User: I am looking at a nanobody modelled against a DUF2635 domain-containing protein from Sphingomonadaceae, possibly just one domain of it.

Target: MSKTRPAYIVRNFKDAGTEQRFSKGEVKPIAVGQFDDWKLAGLVREPNADELKAARLENSAEAKPA

Starting nanobody: QVQLVESGGGLVRTGGSLRLSCAASGSGSGIYLVKWYRQAPGLQREWIATIVDNGNRFYASSVEGRFTGSRENEETVYLYLNNLEPEDTAVYYCEVALLRNFRTYWGQGTQVTVSS

Co-folded model of the target and the binder:
């Protein structure tokens, strides 16, 4: 199991290898080994505290049973 | 001494195609990744694609499906621009990173003009 860290998505983009699309403003877990490469590629940065808090609230709402 | 040269720009009609080239001669270590940007008159520079030496490719939503990057060799990367539209008119730049723990280099830009 690879370790991940939260990443703030700085622009809309598609990863052609996985076909995943990312939207500016999301906070997503990214493998630690990829984070520096994606940051250098201009795709992610470290989220600030407010962004992390907002992402945690969204995750809690999504986990709510229907 | 690294020499970074973009080329391949020109005038094409709507629906046309171009192949841009980003060449980093004298690198010694080869290209680790290339970021492509474009800047239209009066607008901010826009990131459009990143091509990494491990084969990973990332595209901005505005060009996904139309532009394709490929690595030719250790010092040259291409960006294929297909189905061009007038809004693709801009100066296209590449920013090259040669190695992790390293410096980035910019080219002078190559003009792409798409007529309707």
């Amino acid at each position: 199991m690879s370790k991940t860290r939260p990443a703030y998505i700085v622009r809309n983009f598609k990863d052609a290898g996985t076909e995943q699309r990312f939207s500016k403003g999301e906070v997503k877990p990214i493998a630690v080994g990829q984070f520096d490469d994606w940051k250098l590629a201009g795709l992610v940065r470290e989220p600030n505290a407010d962004e992390l808090k907002a992402a945690r609230l969204e995750n809690s709402a999504e986990a709510k049973p229907a | 001494q690294v020499q970074l040269v973009e080329s391949g720009g020109g005038l094409v009609r709507t629906g046309g195609s171009l192949r841009l080239s980003c060449a980093a001669s004298g690198s010694g270590s080869g290209i680790y990744l290339v970021k492509w940007y474009r800047q239209a008159p009066g607008l901010q520079r826009e990131w459009i694609a990143t091509i990494v030496d491990n084969g990973n490719r990332f595209y901005a939503s505005s060009v996904e499906g139309r532009f394709t990057g490929s690595r030719e060799n250790e010092e040259t990367v291409y960006l294929y621009l297909n189905n061009l539209e007038p809004e693709d008119t801009a100066v296209y730049y590449c920013e090259v990173a040669l190695l992790r723990n390293f410096r980035t280099y910019w080219g002078q830009g190559t003009q792409v003009t798409v007529s309707s």

How does it sit?

Reply: All structures and binding effects here are predicted by computation, not measured. Numbering runs sequentially along each chain, without an antibody scheme.

The binder's CDR1 meets a target helix: Y32 hydrogen-bonds to D37 and lies against L40, L33 touches L40 and A41, and K35 hydrogen-bonds to the L40 backbone. In CDR2, T50 hydrogen-bonds to the backbone of target A41, F58 rests on target F13, D15, W38 and L43, and R57 and Y59 pair their backbones with target A16 and K14, respectively. From the framework, W47 covers target R11, F13 and L43, while E64 forms salt bridges with target K14 and R21.

User: The first step is L33I, at the CDR1 leucine touching target L40 and A41. What happens?

Reply: The prediction is essentially unchanged. Isoleucine keeps L40 and loses A41, so the exact shape of this hydrophobic side chain seems to matter little. The starting design remains the parent sequence, the best so far, on which each edit is made.

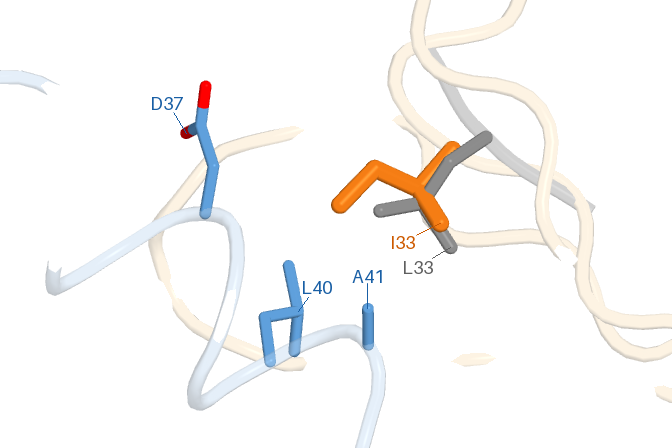
L33I beside target D37, L40 and A41, with the old side chain gray, the new one orange and target residues blue. Only one of the repeated predictions is pictured each time, with dashes for its possible hydrogen bonds; a bond that most other predictions lack is treated as absent in the text.

User: What about Y59N? This CDR2 tyrosine bonds through its backbone to target K14 and leans on A16.

Reply: It comes out behind in the prediction, with no reliable pose. Asparagine has the same backbone groups, so the loss may lie in the ring's packing or its support of CDR2.

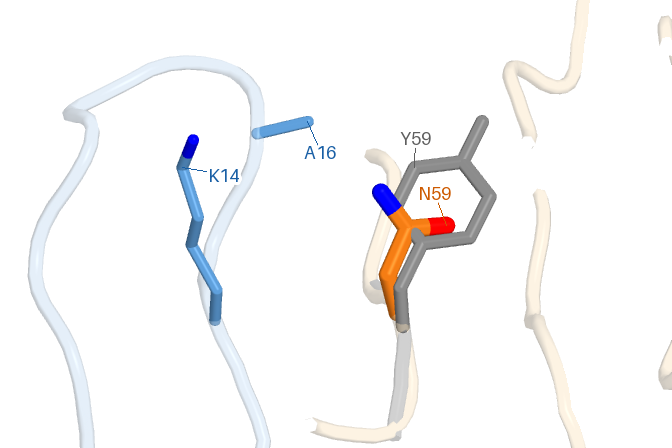
Y59N with target K14 and A16.

User: And Y59A, at that same contact with target K14 and A16?

Reply: Alanine underperforms in silico, again without a trustworthy pose. Neither smaller residue replaces the tyrosine, which suggests that its bulk helps position the backbone. Y59 stays.

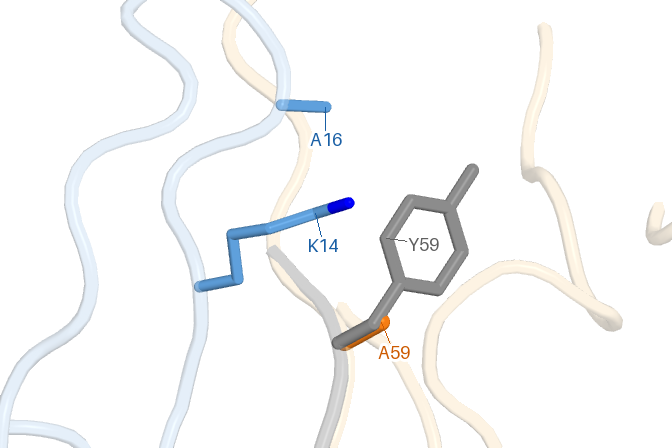
Y59A near target K14 and A16.

User: R57 in CDR2 has a backbone hydrogen bond to target A16. How does R57N fare?

Reply: The predicted effect is negative, and the binder's placement becomes uncertain. A bond between backbones does not explain why the side chain matters, though an effect on local conformation is possible.

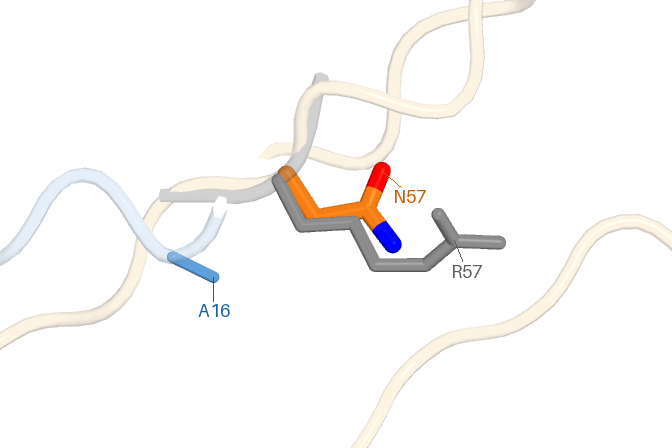
R57N laid onto the earlier design's pose, beside target A16.

User: R100 in CDR3 has no consistent contact with the target. What does R100I do?

Reply: It comes out level with the parent sequence. Isoleucine finds no lasting contact either, so the position probably lies outside the interface. The arginine is retained.

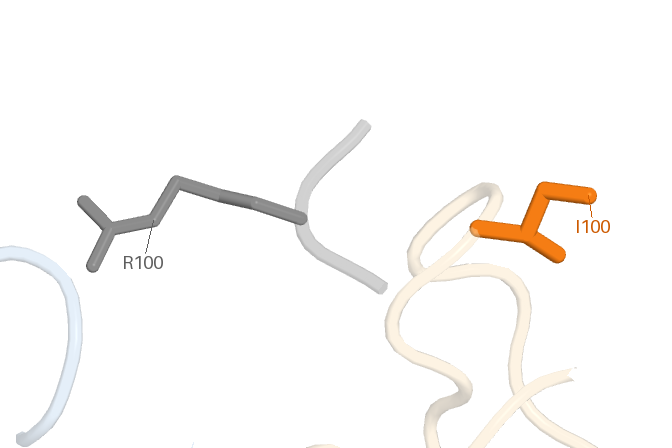
R100I, with the old binder laid onto the new pose and no target residue close enough to draw.

User: Also in CDR3, A97 only grazes target L40. What about A97I?

Reply: This edit outperforms the parent sequence in silico and is carried forward. I97 packs against L40, probably because the larger hydrophobic side chain spans a gap that alanine's methyl group leaves open.

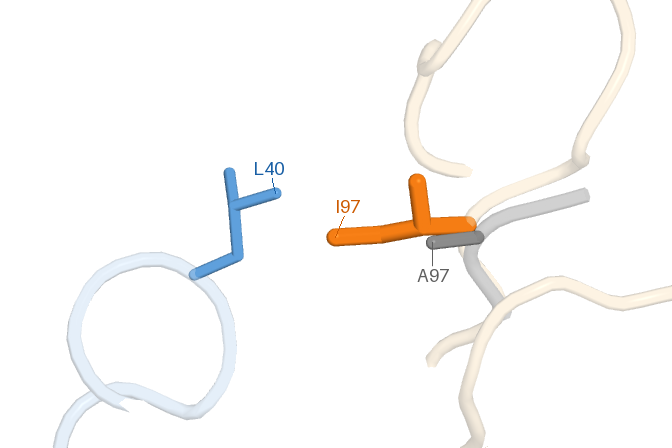
A97I next to target L40.

User: With I97 in place, what does R57Y do at the backbone link to target A16?

Reply: It falls behind in the prediction. The hydrogen bond survives, so the contacts leave the loss unexplained. R57 stays.

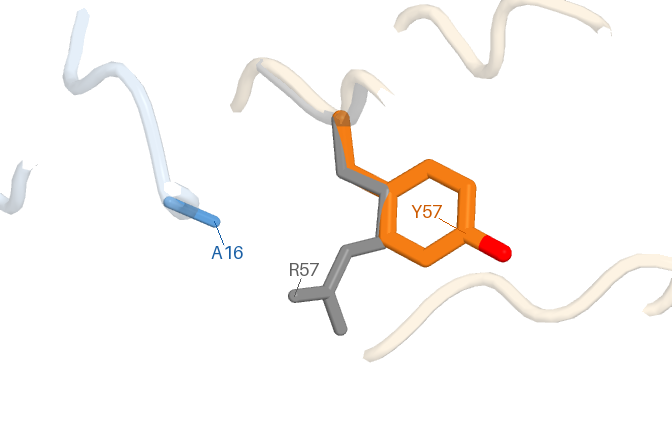
R57Y beside target A16.

User: L33 touches just target L40 in this parent sequence. How does L33I do here?

Reply: The predicted effect is neutral. Isoleucine reaches both L40 and A41 this time, yet gains nothing, suggesting that this A41 contact counts for little. Leucine remains.

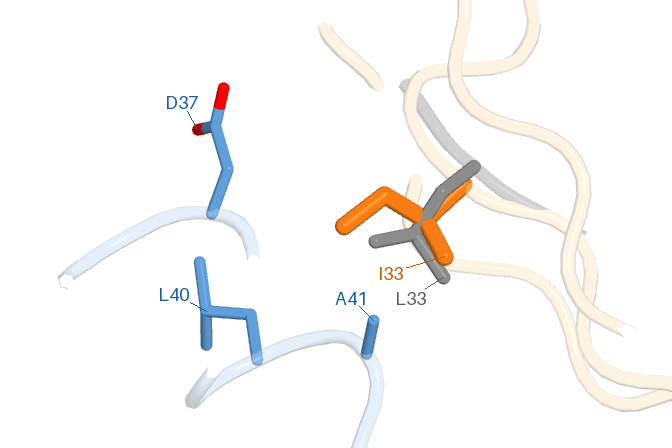
L33I among target D37, L40 and A41.

User: The next step is K35I. That CDR1 lysine hydrogen-bonds to the backbone of target L40 and sits against A41.

Reply: It comes out far behind in the prediction, and no dependable pose emerges. L40 lies near the end of a helix, where exposed carbonyls suit a positively charged hydrogen-bond donor. Isoleucine cannot fill that role, which likely contributes to the loss.

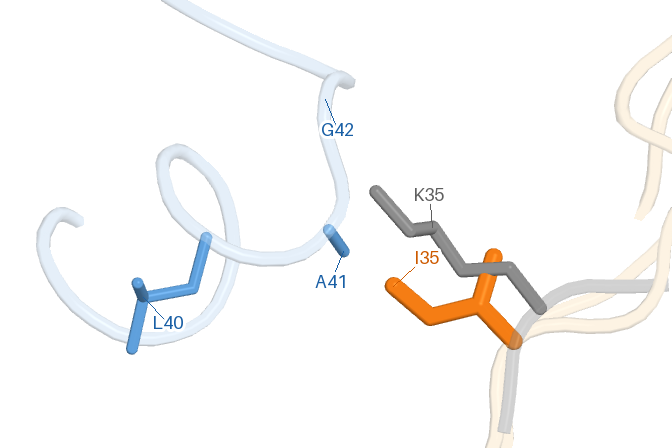
K35I with target L40, A41 and G42.

User: In the parent sequence, T50 of CDR2 simply rests against target A41. What about T50R?

Reply: The predicted effect is strongly negative, with no convincing pose. Threonine fits close to the helix, and there is probably no room for a long, charged arginine.

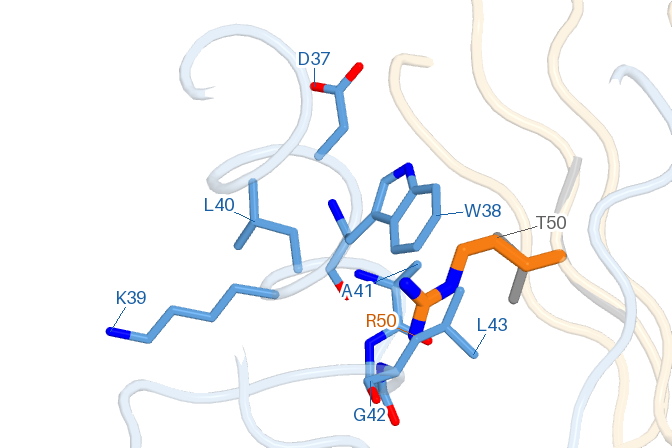
T50R laid onto the earlier design's pose, with target residues D37 through L43.

User: V52, also in CDR2, just brushes target D37. How does V52I turn out?

Reply: It comes out ahead in the prediction and joins the parent sequence. I52 lightly touches both D37 and A41. The extra carbon may improve the fit, but such faint contacts do not fully account for the gain.

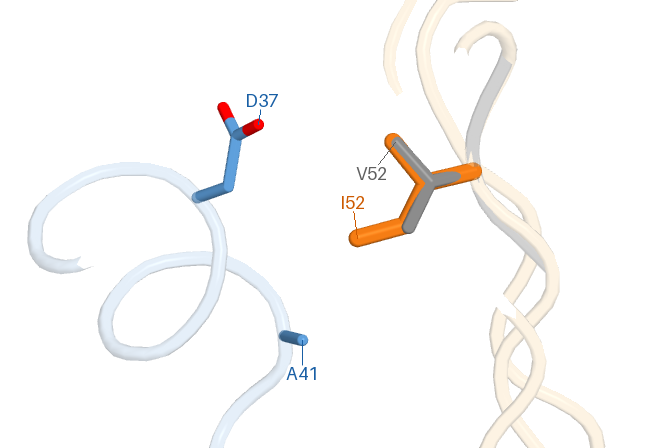
V52I near target D37 and A41.

User: F58 in CDR2 lies against target F13, D15, W38 and L43. What follows from F58E?

Reply: It underperforms by a wide margin in silico, leaving no credible pose. Glutamate removes a ring from a largely hydrophobic patch and would bring negative charge near target D15. Both probably hurt.

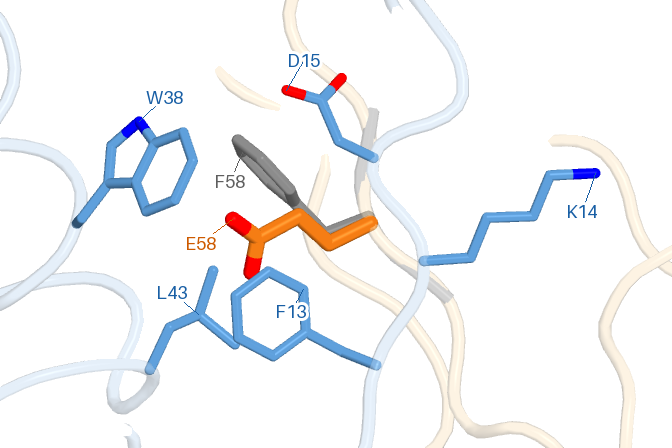
F58E laid onto the earlier design's pose, with target F13, K14, D15, W38 and L43.

User: And R57T, where arginine still pairs its backbone with target A16?

Reply: The prediction holds about steady, and the hydrogen bond persists. Threonine's preference for extended backbones might help, but tyrosine also keeps the bond and does worse on an earlier parent sequence, so the contacts cannot explain the pattern. R57 is kept.

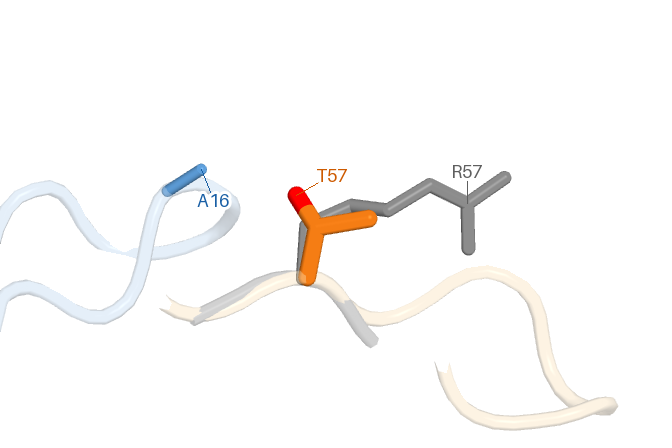
R57T alongside target A16.

User: Y32 in CDR1 hydrogen-bonds to target D37 and lies against both D37 and L40. What does Y32N do?

Reply: It lands far behind in the prediction. N32 makes no stable contact with the target; although it can donate hydrogen bonds, it is probably too short to reach.

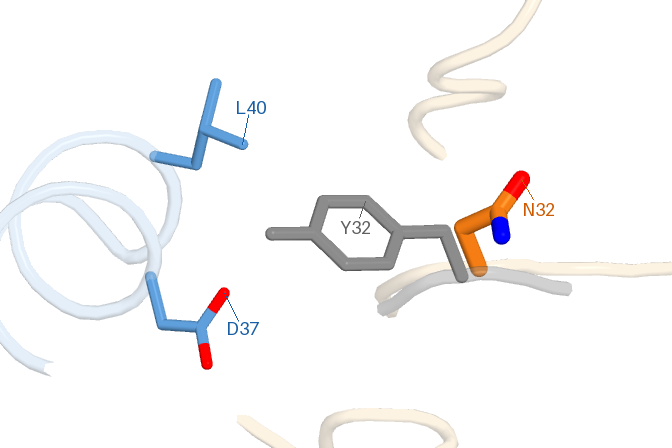
Y32N with target D37 and L40.

User: How about Y32V, replacing the same tyrosine against target D37 and L40?

Reply: Here too the predicted effect is strongly negative, and the pose is unresolved. Valine is short and has no polar group for D37, so hydrophobic character alone seems insufficient.

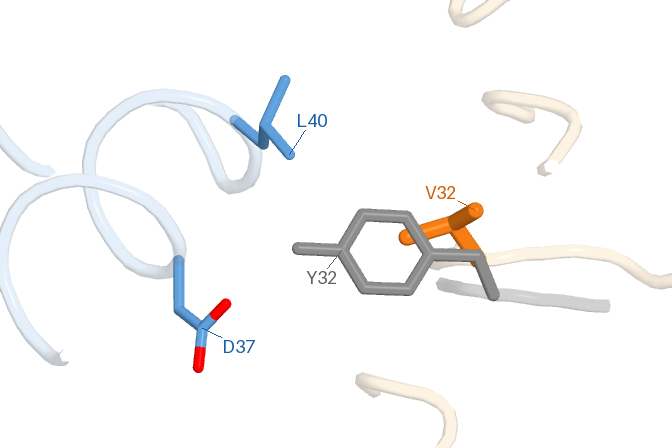
Y32V beside target D37 and L40.

User: And Y32K, again at the contact with target D37 and L40?

Reply: Lysine outperforms tyrosine in silico and enters the parent sequence. K32 forms a salt bridge with D37 while still packing against L40. Taken together, these edits suggest a need for reach plus a donor at the tip, with positive charge especially suited to the aspartate.

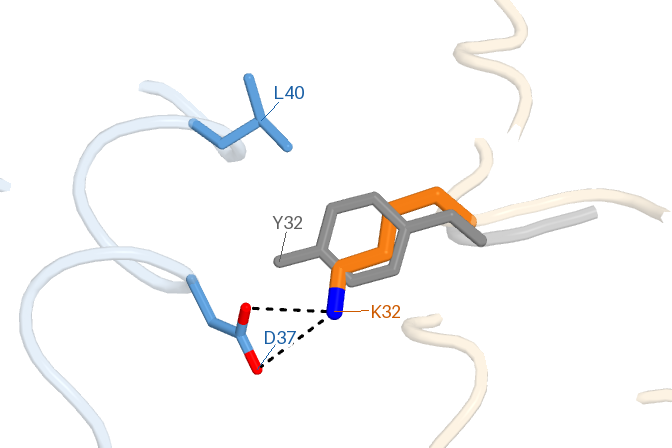
Y32K near target D37 and L40.

User: K35 still bonds to the backbone of target L40 and touches A41. What happens with K35D?

Reply: The predicted effect is negative. D35 keeps the A41 contact but loses the hydrogen bond. Like isoleucine, aspartate has no side-chain donor for a carbonyl, which supports the idea that this bond matters. K35 stays.

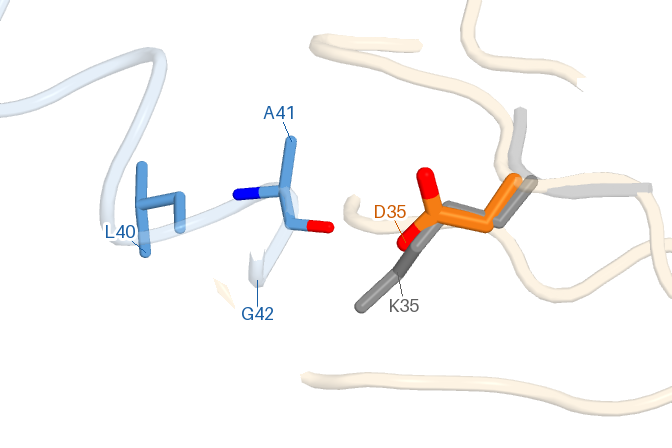
K35D alongside target L40, A41 and G42.

User: F102 in CDR3 rests on target L40. What does F102Y change?

Reply: The two are roughly tied in the prediction. Y102 still rests on L40, so the ring appears to do the work, with no evident benefit from the hydroxyl. Phenylalanine is retained.

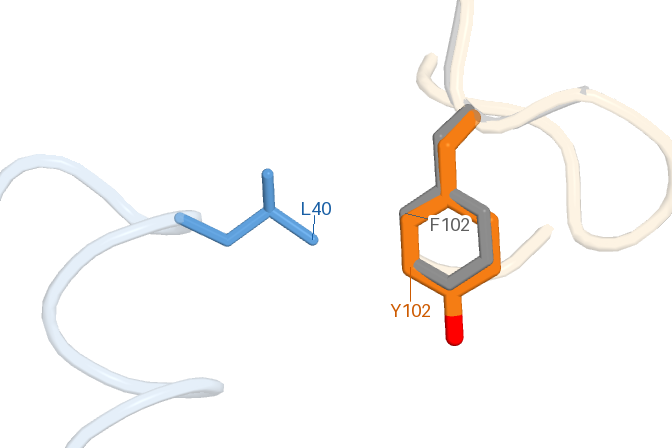
F102Y against target L40.

User: Which design is best overall?

Reply: The one carrying Y32K/V52I/A97I. It comes out far ahead of the start in the prediction, though its modelled interface is only moderately confident.

Final nanobody: QVQLVESGGGLVRTGGSLRLSCAASGSGSGIKLVKWYRQAPGLQREWIATIIDNGNRFYASSVEGRFTGSRENEETVYLYLNNLEPEDTAVYYCEVILLRNFRTYWGQGTQVTVSS

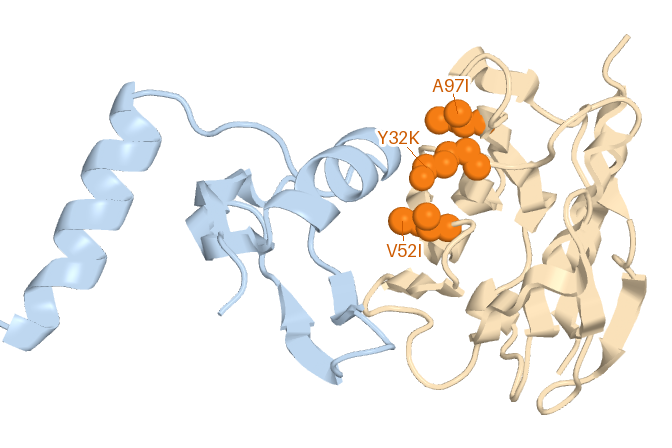
The whole final complex, with the target pale blue, the binder pale orange and the side chains that differ from the start as orange spheres.

User: So what does this target want from a binder?

Reply: Along the target helix, the predictions favor a long, positive side chain at binder position 32 for D37, and lysine at 35 for the L40 backbone. They favor hydrophobic cover around target L40: isoleucine at binder position 97, leucine or isoleucine at 33, and phenylalanine or tyrosine at 102. Near target A41, the binder does best with compact T50 and with I52.

On the neighboring face, they favor the binder's aromatic F58 against target F13, W38 and L43, and Y59 with arginine or threonine at 57 along the backbone of target K14 and A16. Binder W47 and E64 also make contacts there, but no edit tests their importance.

In the binder, the predictions argue against short side chains at 32 or 59, losing the donor at 35, arginine at 50, an acid at 58, and asparagine or tyrosine at 57.